Editing a nanobody against a Stutzerimonas STAS domain

The target is a STAS domain-containing protein from Stutzerimonas.

Target sequence: MSEVNKRTCVPLEGPLTIYTAADSKAALLPLIQPELELEFDLTLVDEVDCAGLQLLILAGREAKRLGGQLILTHHSPAVIAALELSGLGSVLGNPSANGQLAGEAS

Starting nanobody, numbered sequentially along its chain: EVQLVESGGGLVQAGGSLRLSCVASGIGASLNVMAWYRQPPGNERDWVATIYRKIIKYADSVKGRFTVSRDNAKNTLYLQMNSLEPEDTATYYCWDVTRNIWGQGTLVTVSS

Predicted structure:
């Protein structure tokens, strides 16, 4: 089976924080499949802290390990602010471009 | 083991509508992240839509014409296809993204 067009966009919503991290990990990490281009649409992510950012980094690393890619798009104001506070903008995505930075999450 | 079975495909004239179903069955069957894909004759599978919780994202080519819904009590995912055109002709697959399980597909043919 050809995997050239195997790209799935998953719209995330709600907080990605220390308080939701276990549930978010359980829901999101199984979505990472071999050779899958997985897009997380961040439009509706209304709160994020360092734990949330670390989960996104983990997801990106796992996607790369399995020969796929995690793509983050439509960074919400909450995500942009968290990236600025943490200094992780270069790792998780540049909001000014259609952020194709999943391969840099390490 | 969980299995996915699509149904509802068939021949329809351009401008018409069809509703596809995808039933998940087996021990532990439940819907989490689900997607619809389609494979036009002689081409690769193309993403159509994804549903996660209550949020649905559609490919640009089907926005406004296709609607995804689900009935968790019946473990069934639906694809309502309206305003069909010949370029929508394809075998349609549901995909349990979480379990990486594909259905066997249902053929939709749209005649001009």
């Amino acid at each position: 089976m050809s995997e050239v067009n195997k790209r799935t966009c998953v719209p995330l919503e709600g907080p990605l924080t220390i308080y939701t991290a276990a549930d978010s990990k359980a829901a999101l990490l199984p979505l990472i499949q071999p050779e899958l281009e997985l897009e997380f649409d961040l439009t509706l992510v209304d709160e994020v802290d360092c734990a949330g950012l670390q989960l996104l980094i983990l997801a990106g690393r796992e996607a790369k390990r399995l020969g796929g890619q995690l793509i983050l798009t439509h960074h919400s104001p909450a995500v942009i602010a968290a990236l600025e506070l943490s200094g992780l903008g270069s790792v998780l995505g540049n909001p000014s471009a259609n952020g194709q930075l999943a391969g840099e999450a390490s | 083991e969980v299995q996915l079975v699509e149904s509802g495909g068939g021949l329809v004239q351009a401008g018409g509508s069809l509703r596809l179903s995808c039933v998940a069955s087996g021990i532990g069957a439940s819907l989490n992240v689900m997607a619809w894909y389609r494979q036009p004759p002689g081409n690769e599978r193309d993403w159509v839509a994804t549903i996660y919780r209550k949020i649905i994202k559609y490919a640009d080519s089907v926005k406004g014409r296709f609607t995804v819904s689900r009935d968790n009590a019946k473990n069934t995912l639906y694809l309502q296809m309206n305003s069909l055109e010949p370029e929508d002709t394809a075998t349609y697959y549901c995909w349990d993204v979480t379990r990486n399980i594909w259905g066997q597909g249902t053929l939709v043919t749209v005649s001009s």

Every structure and binding outcome here is a computed prediction, and nothing has been measured.

1. How does the nanobody respond to Ile55Trp + Thr98Val, in CDR2 and CDR3? Prediction: The mutant is expected to bind worse than the starting design, which remains the running best. One edit adds a bulky aromatic ring and the other replaces a hydroxyl with a methyl group. Neither design has a reliable placement on the target, so contacts cannot explain the difference.

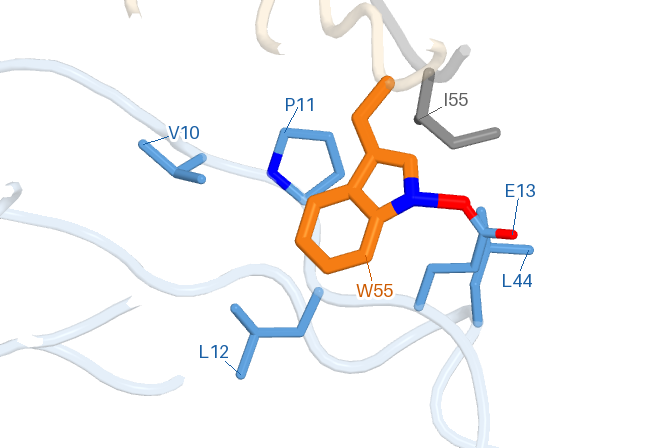
Ile55Trp near target Val10 to Glu13 and Leu44, with the old side chain gray, the new one orange and target residues blue. These views use one predicted model apiece and draw its polar contacts as dashes; a bond that most other predictions lack is treated as absent in the text.

2. What comes of Thr50His + Ile56Phe, both in CDR2? Prediction: Modelled binding is worse, and neither edit is kept. Two beta-branched side chains give way to larger rings, but the binding geometry is uncertain before and after, and the decline cannot be traced to either.

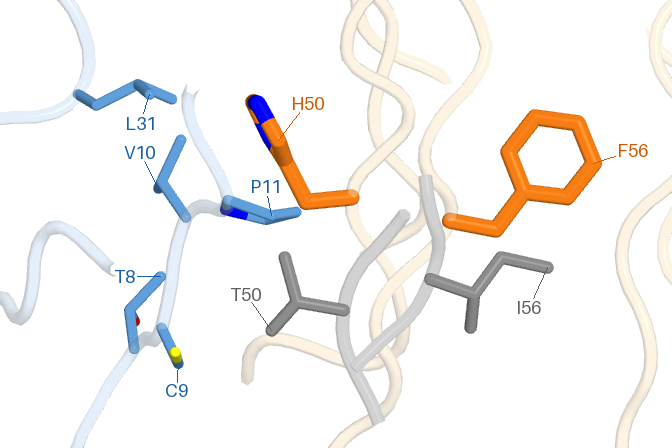
Thr50His + Ile56Phe, shown with target Thr8 to Pro11 and Leu31.

3. What happens with Tyr52Arg + Lys57Gly in CDR2? Prediction: This mutant is predicted to bind worse than the running best. The nanobody gains a positive charge at position 52 and loses both charge and side chain at 57. No dependable interface forms to show which change matters.

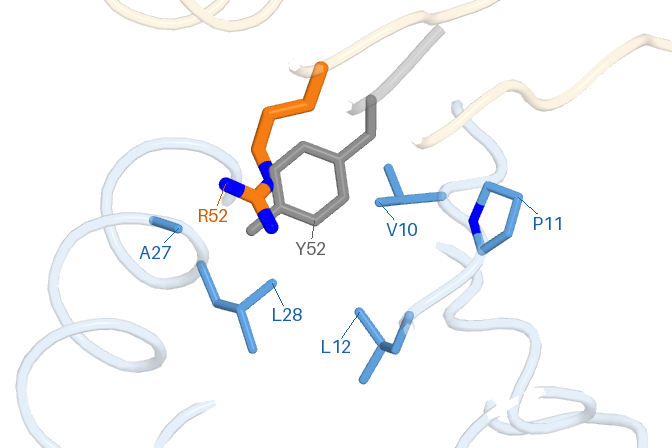
Tyr52Arg, shown with target Val10, Pro11, Leu12, Ala27 and Leu28.

4. How does Lys57Phe + Thr98Gln compare with the running best? Prediction: It is expected to bind worse and is set aside. An aromatic ring replaces the CDR2 lysine, while CDR3 receives a longer polar side chain. The nanobody's position on the target remains unresolved.

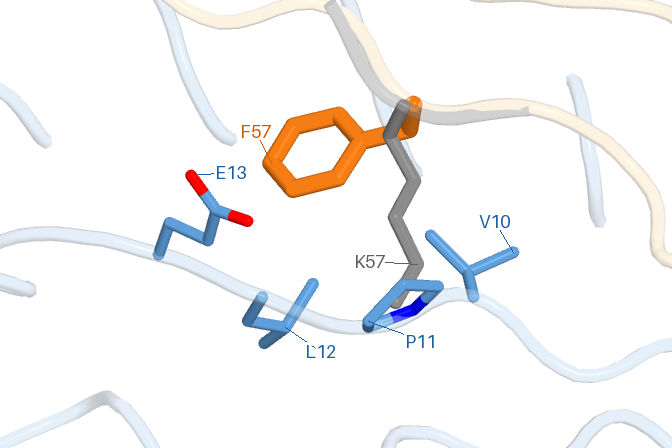
Lys57Phe beside target Val10 to Glu13, with the old binder laid onto the new pose.

5. What does Lys57Arg do on its own? Prediction: The nanobody is predicted to bind worse, so Lys57 stays. Arginine preserves the positive charge and spreads it over a broader group. With neither design convincingly docked, there is no structural account of the result.

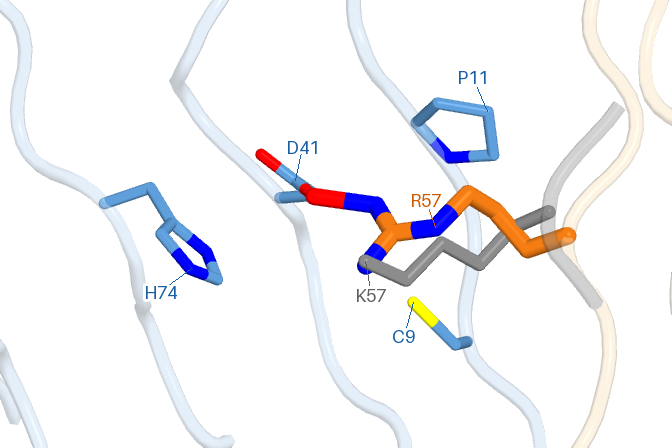
Lys57Arg, shown with target Cys9, Pro11, Asp41 and His74.

6. What is the effect of Ile55Tyr + Val97Phe? Prediction: Worse binding is computed, and the starting design stands. Both CDR2 and CDR3 exchange a branched aliphatic side chain for an aromatic one. The added surface yields no trustworthy contacts to interpret.

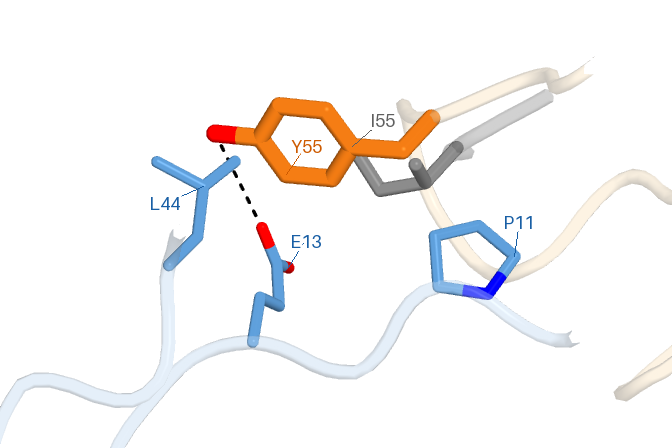
Ile55Tyr, shown with target Pro11, Glu13 and Leu44.

7. How does CDR3 take Trp95Asp + Val97His? Prediction: The mutant is modelled as binding worse and is dropped. A large aromatic residue becomes small and acidic, and a nonpolar one becomes polar. Losing hydrophobic surface could be costly, but the docking is too uncertain to support that reading.

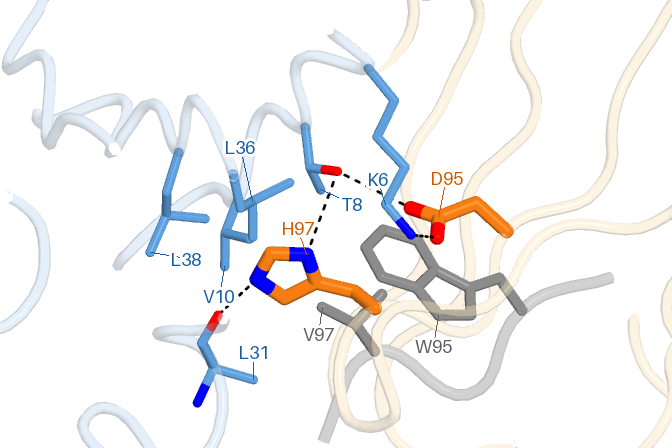
Trp95Asp + Val97His among target Lys6, Thr8, Val10, Leu31, Leu36 and Leu38.

8. What follows from Lys57Gly + Thr98Ser? Prediction: The pair is predicted to bind worse than the starting design, still the running best. The edits remove a charged side chain from CDR2 and a methyl group from CDR3. Without a settled placement, their contributions cannot be separated.

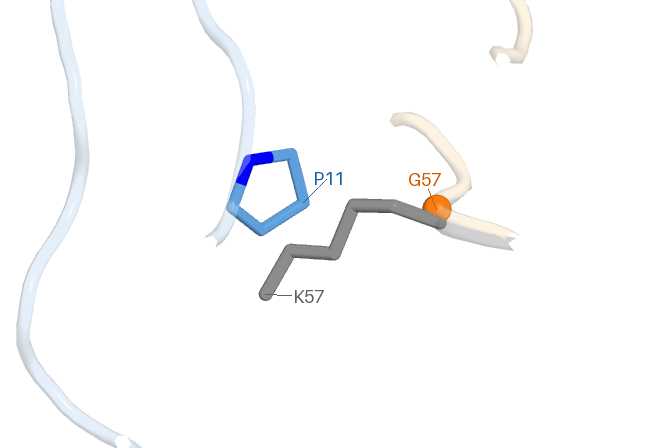
Lys57Gly beside target Pro11, with the old binder laid onto the new pose.

9. What does Ile55Leu, in CDR2, do alone? Prediction: It is predicted to bind better and becomes the running best. The nanobody now has a well-defined placement, with its Leu55 resting against target Pro11, Leu12, Glu13 and Leu44. Leucine matches isoleucine in size but branches farther from the backbone, so shape probably explains its fit on this largely nonpolar patch. The mutants with tryptophan or tyrosine here gave no such interface, though both carried a second edit.

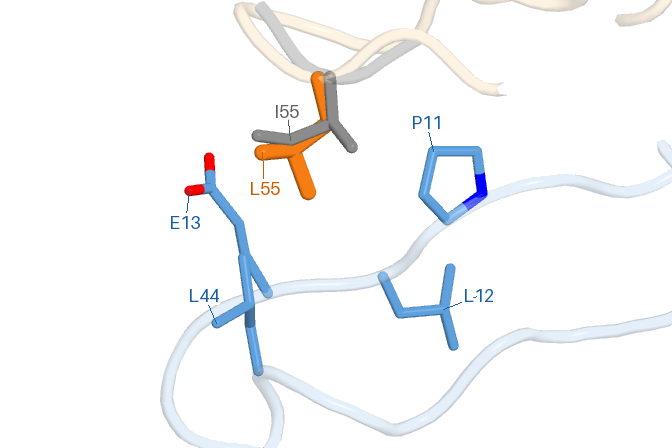
Ile55Leu, shown with target Pro11, Leu12, Glu13 and Leu44.

10. How does Arg53His + Leu55His fare in CDR2? Prediction: It is expected to bind worse, and the Leu55 design remains the running best. In that design, the nanobody's Arg53 only grazes target Glu13, while Leu55 covers the patch around target Pro11 and Leu44. With two histidines, the placement becomes unreliable. A polar ring may suit that patch poorly, although losing a positive charge near the target's glutamate could also contribute.

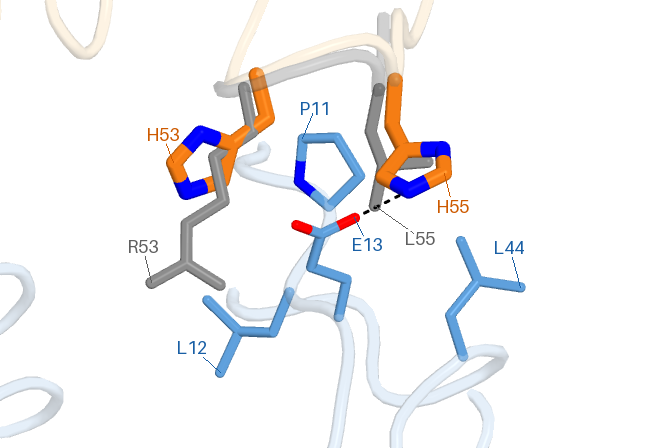
Arg53His + Leu55His, shown with target Pro11, Leu12, Glu13 and Leu44.

11. What changes with Val97Ile + Thr98Ser in CDR3? Prediction: The mutant is predicted to bind far better, and both edits join Leu55 in the running best. Like the valine before it, the nanobody's Ile97 lies against target Leu31 and makes a backbone hydrogen bond to target Gln33. Its Thr98 only brushed target Pro30, Leu31 and Gln33, whereas Ser98 sits against Pro30. The nanobody's Trp95 also gains packing on target Gln33, while its Thr50 loses packing on target Cys9. A little more bulk at 97 and less at 98 may seat CDR3 more closely, but neither edit is tested alone. Thr98Ser also appeared in mutant 8, so it does not guarantee a gain.

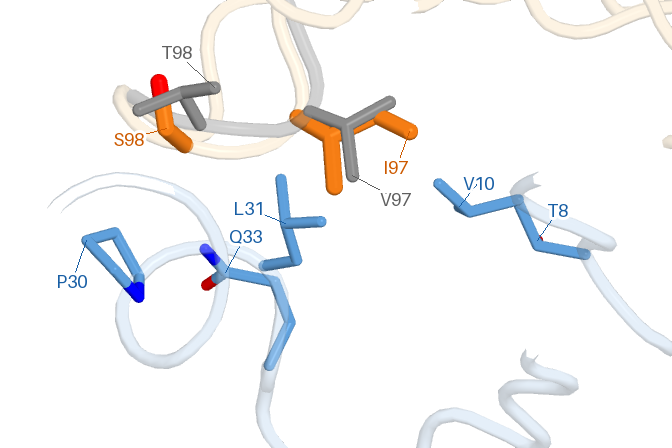
Val97Ile + Thr98Ser, shown with target Thr8, Val10, Pro30, Leu31 and Gln33.

12. What is the result of Lys57Ile in CDR2? Prediction: Computed binding is far worse, so the edit is discarded. In the running best, the nanobody's Lys57 lies along target Cys9 and Pro11 and forms a salt bridge with target Asp41. Isoleucine is shorter and uncharged, and the mutant has no dependable placement. This suggests a need for both reach and positive charge, consistent with the earlier mutants carrying glycine or phenylalanine here. Mutant 5 shows that those properties alone are not enough.

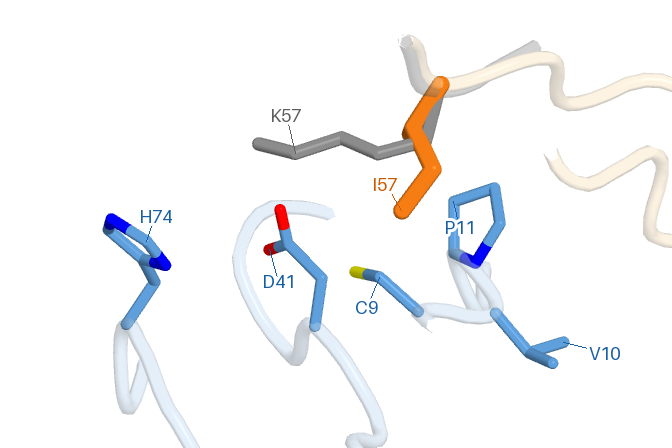
Lys57Ile laid onto the earlier design's pose, with target Cys9, Val10, Pro11, Asp41 and His74.

13. Where does Val33Ile + Ser98Glu, in CDR1 and CDR3, leave the design? Prediction: It is modelled as binding worse, and the running best is unchanged. The nanobody's Ile33 meets target Leu31 as valine did. Its Glu98 keeps the contact with target Pro30 and adds a backbone hydrogen bond to target Gln33. In CDR2, Tyr52 trades target Ala27 for Pro11 and Leu31, Thr50 leaves target Pro11, and Leu55 leaves target Leu12. The larger side chains may disturb the fit, but these mixed changes give no clear cause.

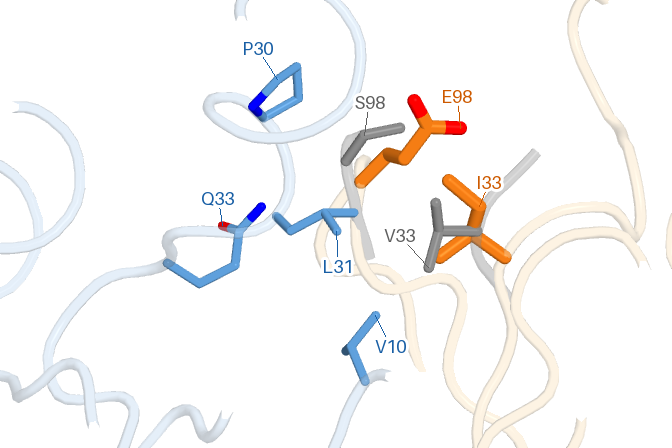
Val33Ile + Ser98Glu, shown with target Val10, Pro30, Leu31 and Gln33.

14. How does the nanobody take Tyr52Gly in CDR2? Prediction: It is predicted to bind far worse, and Tyr52 is retained. The tyrosine fills space against target Val10, Leu12, Ala27 and Leu28, while glycine makes only glancing contact with target Pro11 and Glu13. The nanobody shifts, and its Arg53 and Lys54 gain backbone hydrogen bonds to target Glu13. Meanwhile its Val33, Leu55 and Trp95 lose their packing on target Leu31, Leu12 and Leu36, respectively. A substantial side chain at 52 seems to help hold all three loops in place.

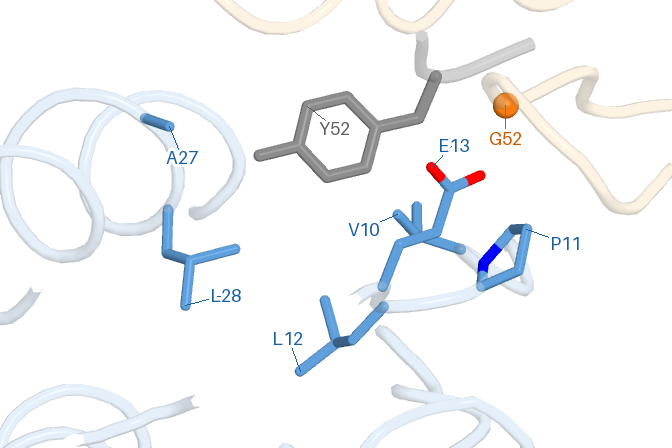
Tyr52Gly, shown with target Val10 to Glu13, Ala27 and Leu28.

15. What does Ile56Phe, also in CDR2, do by itself? Prediction: The mutant is expected to bind about as well as the running best and is not adopted. The nanobody's Ile56 hardly reaches target Pro11, and Phe56 has no consistent target contact. Nearby, its Thr50 trades packing on target Pro11 for Cys9, Tyr52 trades target Ala27 for Pro11, and Leu55 leaves target Leu12. Position 56 appears peripheral. Similar rearrangements accompanied mutant 13, so they are weak evidence for why that one fell behind.

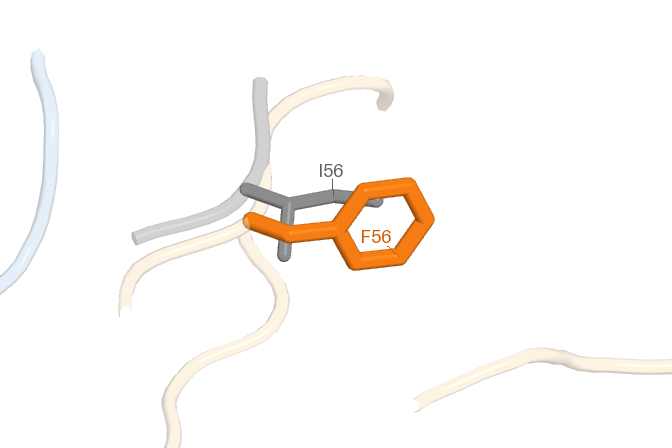
Ile56Phe, with no target residue close enough to be drawn.

16. What happens when Tyr52Arg + Lys57Arg are made together in CDR2? Prediction: The mutant is predicted to bind better and takes over as the running best. The nanobody's Arg52 gives up the tyrosine's contacts with target Val10, Leu12, Ala27 and Leu28, instead packing on target Pro11 and hydrogen bonding to its backbone. Its Arg57 preserves the lysine's packing on target Cys9 and Pro11 and the salt bridge to target Asp41. Its Arg53 gains a salt bridge with target Glu13, while Thr50 and Leu55 lose packing on target Pro11 and Leu12, respectively. The new polar contacts may outweigh the lost packing, and arginine, unlike glycine, still provides bulk at 52. Neither edit can claim the gain alone. Both appeared earlier, in mutants 3 and 5, with worse predicted binding, so their value probably depends on the surrounding residues.

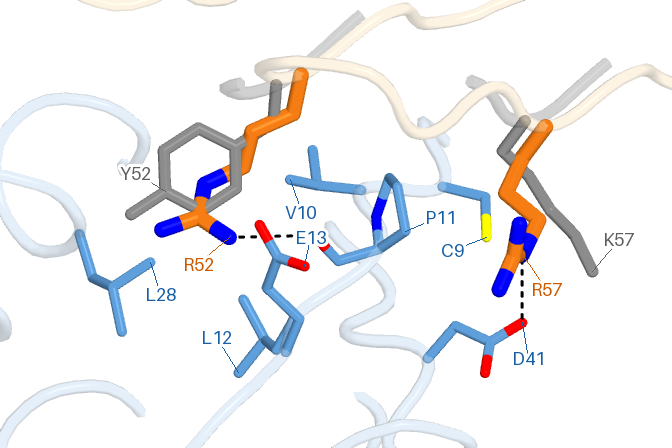
Tyr52Arg + Lys57Arg, shown with target Cys9 to Glu13, Leu28 and Asp41.

17. What is the outcome of Thr50Tyr + Leu55Val in CDR2? Prediction: Far worse binding is predicted, and neither edit is carried forward. In the running best, the nanobody's Thr50 hydrogen bonds to the backbone of target Cys9 and fits against Cys9 and Val10, while its Leu55 covers target Pro11, Glu13 and Leu44. The mutant cannot be placed with confidence. Tyrosine may crowd the target's strand, as histidine might have in mutant 2, and valine is shorter than leucine and beta-branched like the original isoleucine. Either edit, or both, could be responsible.

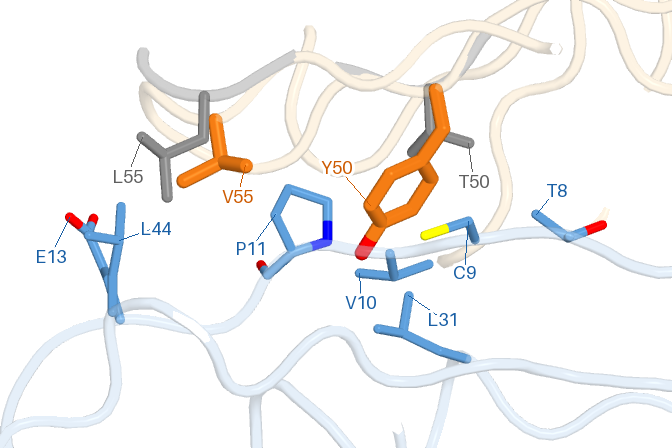
Thr50Tyr + Leu55Val laid onto the earlier design's pose, with target Thr8 to Pro11, Glu13, Leu31 and Leu44.

The best design overall is mutant 16, carrying Tyr52Arg + Ile55Leu + Lys57Arg + Val97Ile + Thr98Ser. It is predicted to bind far better than the starting nanobody, with a confidently modelled interface.

Final sequence: EVQLVESGGGLVQAGGSLRLSCVASGIGASLNVMAWYRQPPGNERDWVATIRRKLIRYADSVKGRFTVSRDNAKNTLYLQMNSLEPEDTATYYCWDISRNIWGQGTLVTVSS

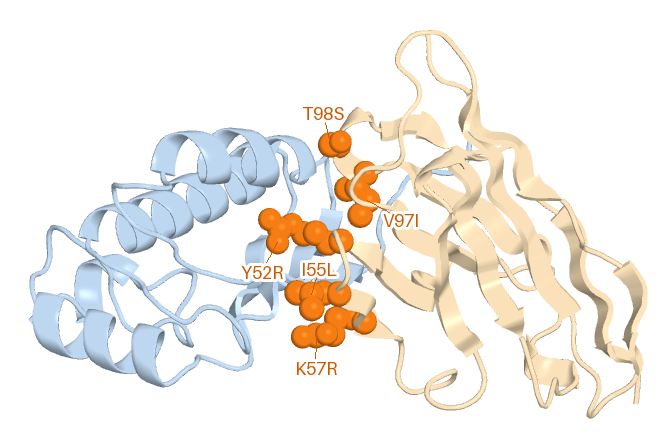
The final complex, with the target pale blue, the binder pale orange and the side chains that differ from the start as orange spheres.

What does this target want from a binder? The predictions favor a CDR2 that follows the target from Cys9 to Glu13. The clearest single-edit evidence supports leucine at binder position 55, against target Pro11 and Leu44; a long, positive side chain at 57, reaching target Asp41; and a substantial side chain at 52, either tyrosine or arginine alongside Arg57. The binder's small, polar Thr50 hydrogen bonds to the target's strand, and its Arg53 pairs with target Glu13. Binder position 56 appears to contribute little.

Around target Pro30 to Leu36, the predictions favor nonpolar packing from the binder's Val33, Trp95 and Ile97, with a small serine at 98 and a hydrogen bond from its Asn100 to target Gln33. The framework contributes too, although no edit tests it: the binder's Tyr37 hydrogen bonds to target Thr8, Arg45 and Asp46 engage target Lys6, Trp47 lies on target Thr8 and Cys9, and Trp102 meets target Val4.

The predictions argue most strongly against stripping the side chain from binder position 52 or replacing the positive residue at 57 with isoleucine. Less certainly, because the edits came in pairs, they disfavor rings at 50, 55 or 97, valine at 55, aspartate at 95, and enlarging 33 and 98 together.